# Interface mutations in a minibinder against YjaB

The target was the putative N-acetyltransferase YjaB from Actinomycetes.

Target sequence: MTSSPRHDADLAGRPETPRVRRATAADGEAVTAVFLASRAAALPYLPRLHSDEQTRAWIEAVVLPGSTVWVAELGDPAEVVGFAALDGTVLDHLYLRPDVRRRGIGTALLETVREASPGRLSLHVFQRNTGARAFYERHGFLAGEFDDGSRNEENEPDVTYHWTAG

Starting binder: MKSPLGFANKVFEKYKKNPSSKPKDKKEFEKIARKYIAENGQKKYSYYEPRLEIENEKDVQKYVEKAFRIFNKLLELSKQ

In silico complex, binder last:
Amino acid sequence: MTSSPRHDADLAGRPETPRVRRATAADGEAVTAVFLASRAAALPYLPRLHSDEQTRAWIEAVVLPGSTVWVAELGDPAEVVGFAALDGTVLDHLYLRPDVRRRGIGTALLETVREASPGRLSLHVFQRNTGARAFYERHGFLAGEFDDGSRNEENEPDVTYHWTAG
Amino acid sequence: MKSPLGFANKVFEKYKKNPSSKPKDKKEFEKIARKYIAENGQKKYSYYEPRLEIENEKDVQKYVEKAFRIFNKLLELSKQ
């Protein structure tokens, strides 16, 4: 960067555009890994309520079969680096591997979700997750109800966000 | 009140300690889950899933189905 032209840096390290596709049952392990890594990095203050095996069981038995799930892939061979799960109008999950944040992958997943949605979405974010809150606000979500956390198992204050097309 | 994941884990851990406690079928699992919900269902909860409140029969059915699927997956994984 300092002594080299930006053109050379672009040629040497240009990141690939993420590919977004529907998840299948075969993605269970990869989606679980993203979920666990993302929460550990972004939400270290949360209590540990469930084991990795319990989380995998929930991903495979509930999340993948019970909602519309997309994964984002990077690289060759392709590697799952993020996922989003939509249940009707509720965006239940949007998680990225920590090392790929701020590279447009979250935006790609969110736009895929918006296209599949009935033109409105809601979601919950922990109040202390300022990065996620900034992301959704940048993408036109508006904060609605703030909650003291008594309604979630983590006992962590959260906020509901809403988005409407148009 | 525990999420469907928390409840499923509770039933699974009981089975690990006492194999004769395993619900023999889906109908028996549902009976156990509905009793649990009736005893605890006034409390609101949200967990890995979005905020989920038990307000009506549809919510009860969703809770029970999720918990049953998780319980069976835990059984499957434990037999590896």

All structures and binding effects here were computed, and none was measured.

## Step 1: R69->W

The predicted verdict on R69->W was neutral for binding, so the starting design remained the incumbent. In binder helix 3, R69 had rested against target A61, whereas tryptophan only grazed A61 and V62. The large ring apparently found little surface to bury.

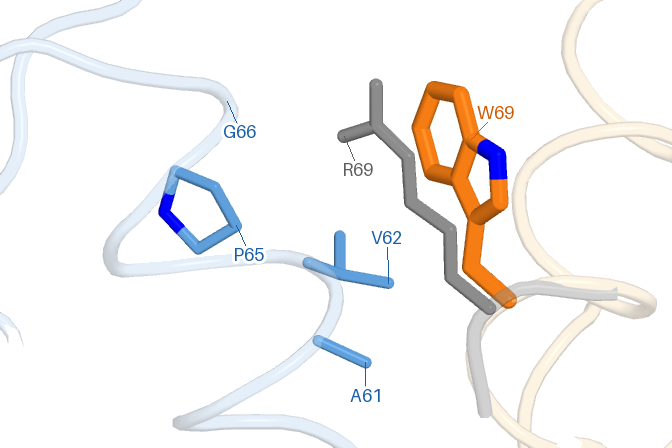
R69->W near target A61, V62 and P65, with the old side chain gray, the new one orange and target residues blue. Dashes in these pictures mark polar contacts in a single prediction; some don't hold up in repeat predictions, and the text doesn't count them.

## Step 2: G6->N/Y45->W/E49->Y

For G6->N/Y45->W/E49->Y, predicted affinity held steady, and the mutations were not kept. N6 in binder helix 1 settled against target H50, while W45 in strand 1 only brushed target R151. At loop position 49, tyrosine gave up glutamate's hydrogen bond to target W58, instead contacting H124 and F126 and bonding to the F126 backbone. These changes may have offset one another.

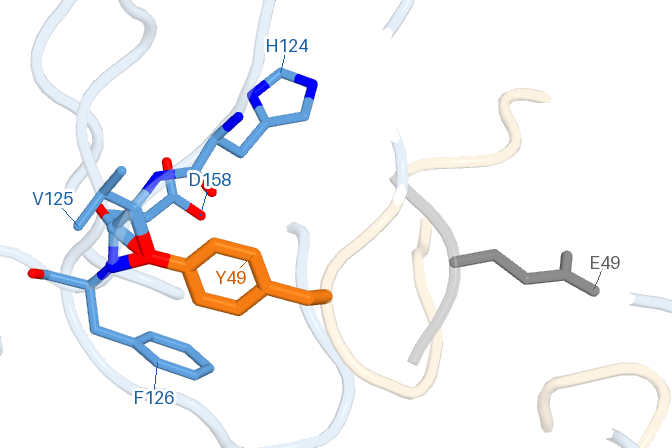
E49->Y near target H124 and F126, with the old binder laid onto the new pose.

## Step 3: N9->Y

With N9->Y, modelled binding was unchanged relative to the incumbent, which stayed in place. This helix 1 position still lay against target Q54 but lost its hydrogen bond to it. Either that bond mattered little, or a new backbone bond between binder Y45 and target E153 compensated.

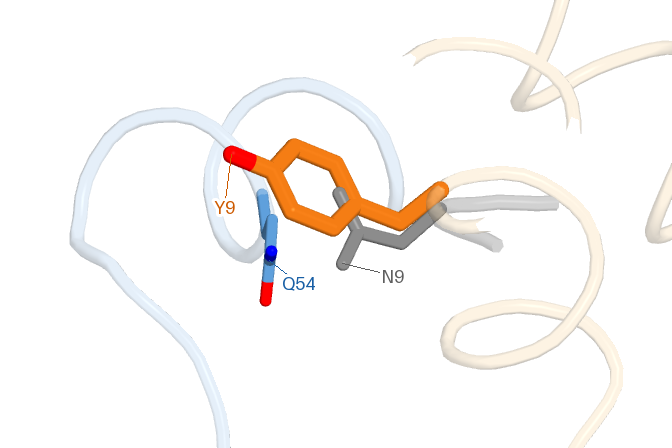
N9->Y beside target Q54.

## Step 4: L5->K

L5->K did essentially nothing to predicted binding and was set aside. The helix 1 leucine had touched target H50, Q54 and W58. Lysine, which has a long aliphatic stem, kept H50 and W58 and added a salt bridge to target E153. Binder S3 meanwhile lost its backbone hydrogen bond to E153, so the result may have been an even trade.

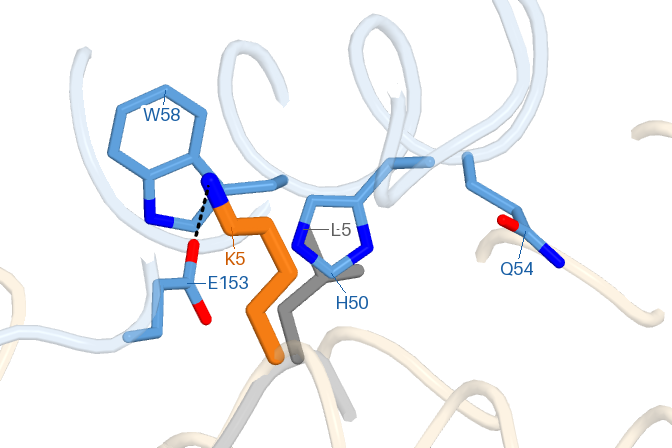
L5->K among target H50, Q54, W58 and E153.

## Step 5: P50->E

Computationally, the binder carrying P50->E bound better than the incumbent and replaced it. Proline in strand 2 had contacted only target D92. Glutamate kept that contact and also reached target H93, forming a hydrogen bond. This plausibly outweighed both the like charge of D92 and the loss of the bond between binder E49 and target W58.

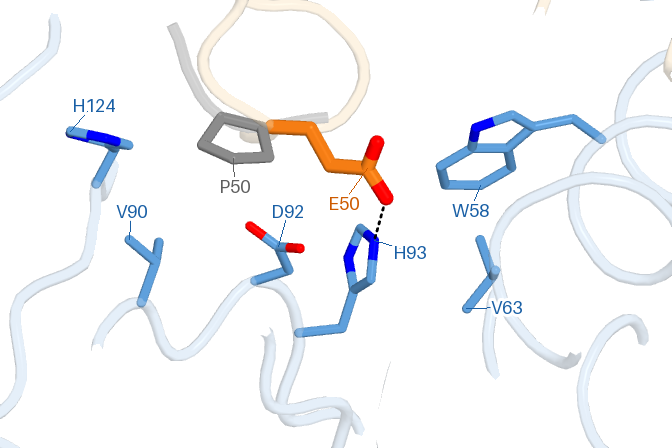
P50->E near target W58, D92, H93 and H124.

## Step 6: R51->L

R51->L was predicted to be strongly destabilizing for binding and was rejected. The strand 2 arginine had lain against target H124 and hydrogen-bonded to H124 and T160, despite the nearby positive charge of target R151. Leucine's side chain cannot make such bonds, which probably contributed. The variant could not be placed reliably on the target, so its contacts remained unknown.

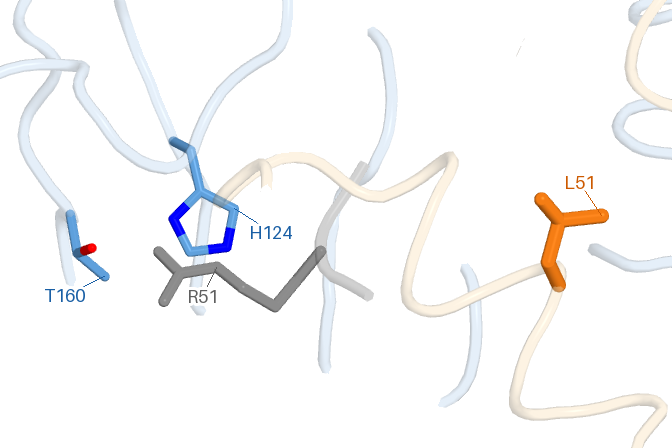
R51->L near target H124 and T160, with the variant laid onto the earlier design's pose.

## Step 7: N9->S/N18->D/E49->G

For N9->S/N18->D/E49->G, predicted affinity improved, and all three mutations joined the incumbent. Binder S9 touched target Q54 without asparagine's hydrogen bond, and loop position 18 had no lasting target contact before or after. Binder E49, which by then bonded to target Y95 and leaned on F126, became a glycine that only skimmed D92 and H124.

The contacts did not explain the gain. Glycine may have relaxed the loop or removed an awkward charge, but no mutation could be credited alone.

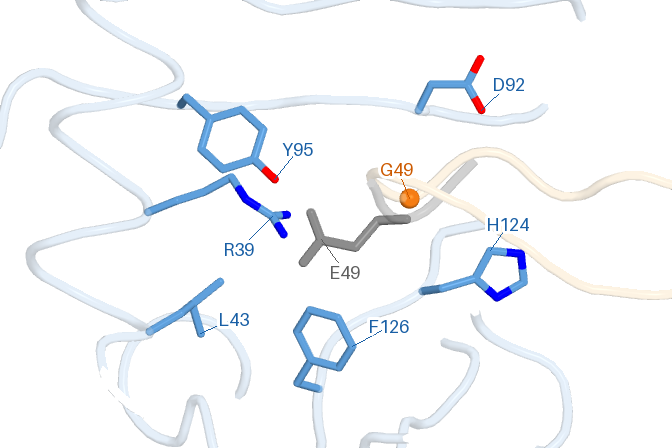
E49->G near target D92, Y95, H124 and F126.

## Step 8: Y45->Q

Relative to the incumbent, computed binding stayed level with Y45->Q, so tyrosine was retained. In strand 1, the ring had rested on target R151, while glutamine only brushed R151 and N152. Binder K44 moved against R151, perhaps standing in for the ring.

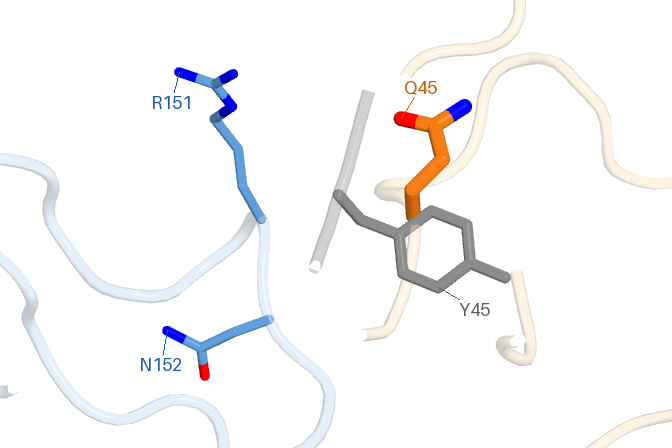
Y45->Q beside target R151 and N152.

## Step 9: S9->Q

What S9->Q did to predicted binding was reduce it, and serine stayed. Glutamine kept the contact with target Q54 and added hydrogen bonds to H50, Q54 and the L49 backbone. Elsewhere, binder L74 lost touch with target E53, and K44 replaced Y45 against target R151. The contacts gave no clear cause, but extra hydrogen bonds need not help, since polar groups must shed water to form them.

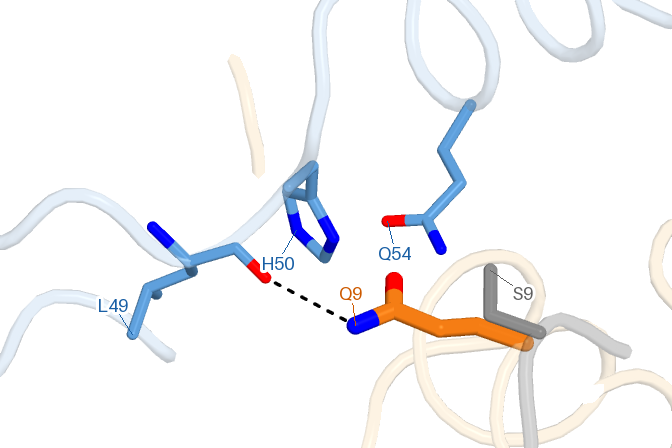
S9->Q near target L49, H50 and Q54.

## Step 10: S46->R

In the model, the binder carrying S46->R bound comparably to the incumbent and was not adopted. This strand 1 position kept its backbone-to-backbone hydrogen bonds with target R151 and E153. Arginine added contacts with target H124 and N152 and a salt bridge to D158, possibly offset by repulsion from R151.

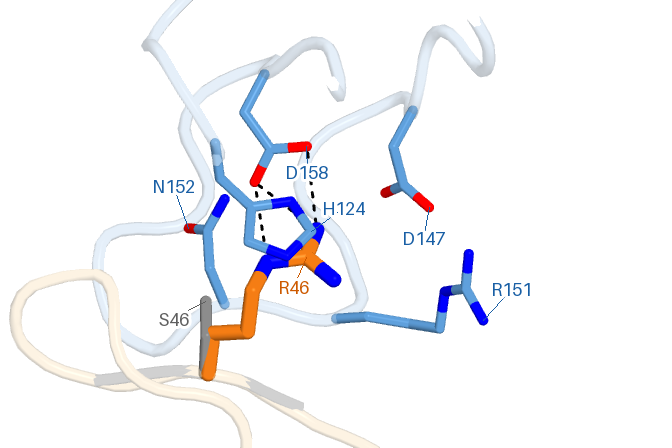
S46->R among target H124, R151, N152 and D158.

## Step 11: S46->D

The computed verdict on S46->D was also neutral, leaving the incumbent unchanged. Aspartate preserved the same backbone bonds and touched target N152, while sitting near the like charge of D158. Tolerance of both charges suggested that backbone pairing mattered more here than side-chain charge.

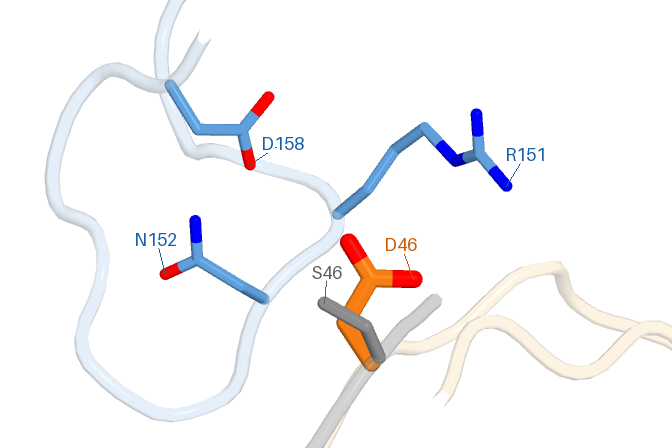
S46->D near target R151, N152 and D158.

## Step 12: S3->G

For S3->G, expected affinity held steady, and serine was kept. Glycine in this N-terminal loop lost the hydrogen bond to target E153 and made no stable contact of its own. The bond seemed dispensable, although a new salt bridge between binder R51 and target D147 could have masked a cost.

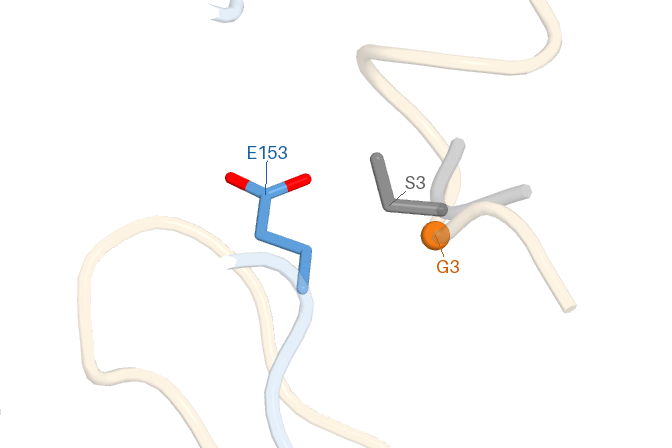
S3->G beside target E153.

## Step 13: K66->R

With K66->R, predicted binding matched that of the incumbent, which was retained. Both side chains reached from helix 3 to target V62, and arginine added a salt bridge to target D87. Such pairs often contribute little where water competes for the charges, as may have happened here.

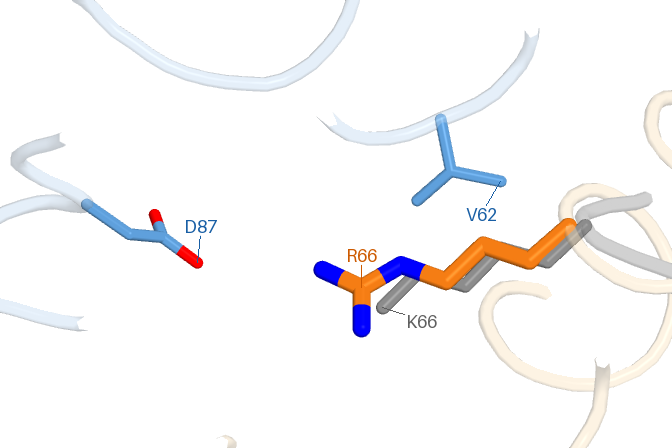
K66->R near target V62 and D87.

## Step 14: S9->L/Y48->G/L77->S

S9->L/Y48->G/L77->S sharply reduced predicted binding and was discarded. Binder loop residue Y48 had nestled among target F35, R39, H50, T55 and W58, hydrogen-bonding to T55. Glycine offered only backbone bonds, to target H93, Y95 and E154. In helix 3, S77 lost leucine's contacts with target E53, R56 and A57, while binder L9 touched target H50 and Q54.

Emptying the tyrosine's pocket was a likely cause, even with binder Y47 moving against F35 and H50, but the three mutations were not tested separately.

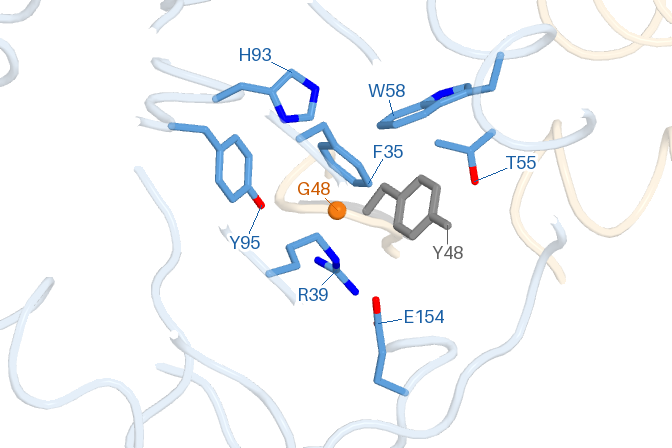
Y48->G among target F35, R39, T55 and W58.

## Step 15: K44->L

Computationally, the binder carrying K44->L bound more favorably and became the incumbent. Lysine in strand 1 had placed a positive charge near target R151. Leucine lay against that arginine instead, taking over the contact from binder Y45. The gain plausibly came from removing repulsion while offering a nonpolar surface to the long arginine side chain.

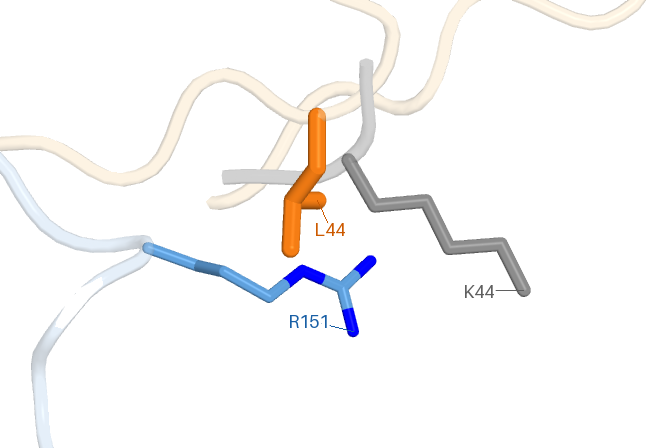
K44->L beside target R151.

## Step 16: S46->N/E50->L/R69->K

The prediction for S46->N/E50->L/R69->K was destabilized binding, so the incumbent stood. Binder N46 lost serine's contact with target N152 and its backbone bond to E153. L50 touched target D92 without glutamate's charge conflict, but gave up the contact E50 had by then made with target W58. K69, like the arginine, only grazed target A61. Binder L44 also left target R151, suggesting a shifted strand 1, though the responsible mutation was unclear.

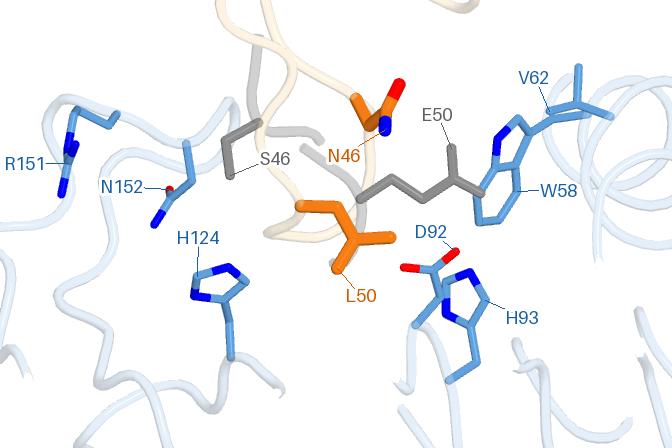
E50->L and S46->N near target W58, D92, R151 and N152.

## Step 17: M1->V/E13->R/S46->A

For M1->V/E13->R/S46->A, predicted affinity declined, and the mutations were dropped. The binder's first residue moved from target L49 to E153, and position 13 in helix 1 remained at the fringe of target Q54. Binder A46 lost the contact with target N152 and the backbone bond to E153, while Y48 lost its backbone bond to target E154. Weakened backbone pairing again offered a possible explanation, but alanine's share was not isolated.

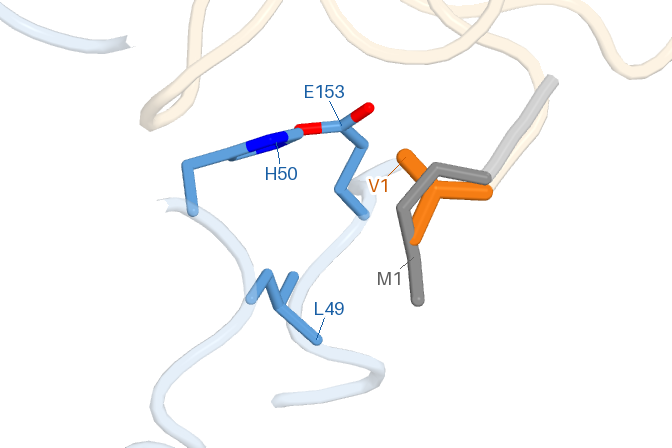
M1->V near target L49, H50 and E153.

## The final design: N9->S/N18->D/K44->L/E49->G/P50->E

The best design was the incumbent from step 15, which also carried the mutations of steps 5 and 7. It was predicted to bind far better than the start, with a confidently modelled interface.

Final binder: MKSPLGFASKVFEKYKKDPSSKPKDKKEFEKIARKYIAENGQKLYSYYGERLEIENEKDVQKYVEKAFRIFNKLLELSKQ

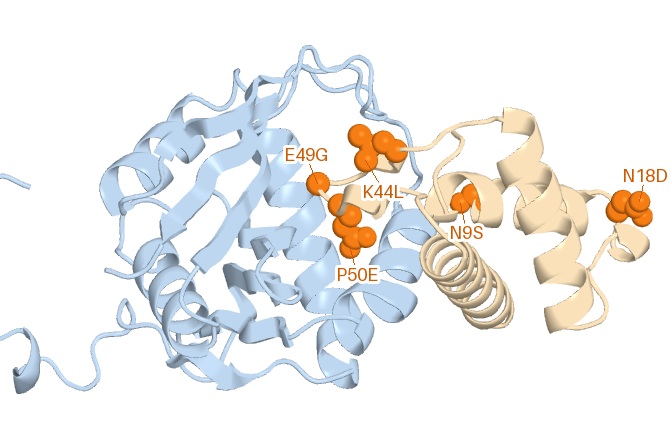
The final complex, with the target pale blue, the binder pale orange and side chains that differ from the start as orange spheres.

## What YjaB wanted from a binder

The predictions favored an interface built around binder positions 44 to 51. Leucine suited position 44 better than lysine beside target R151, and position 46 accepted serine, arginine or aspartate with its backbone paired to target E153. Y48 filled the pocket around target F35 and W58. Glutamate beat proline at 50, and arginine at 51 met target H124 and, in the final model, D158. Glycine at 49 and serine at 9 were favored as part of a combination.

The helices supplied mostly nonpolar support: L5 and I70 lay against target W58, L74 and L77 met target A57, and K73 added a salt bridge to target E60.

The predictions argued against leucine at 51, glutamine at 9, and combinations that stripped the large side chains from 48 and 77 or loosened the backbone pairing at 46. Extra salt bridges from positions 5, 46 and 66 brought no predicted gain.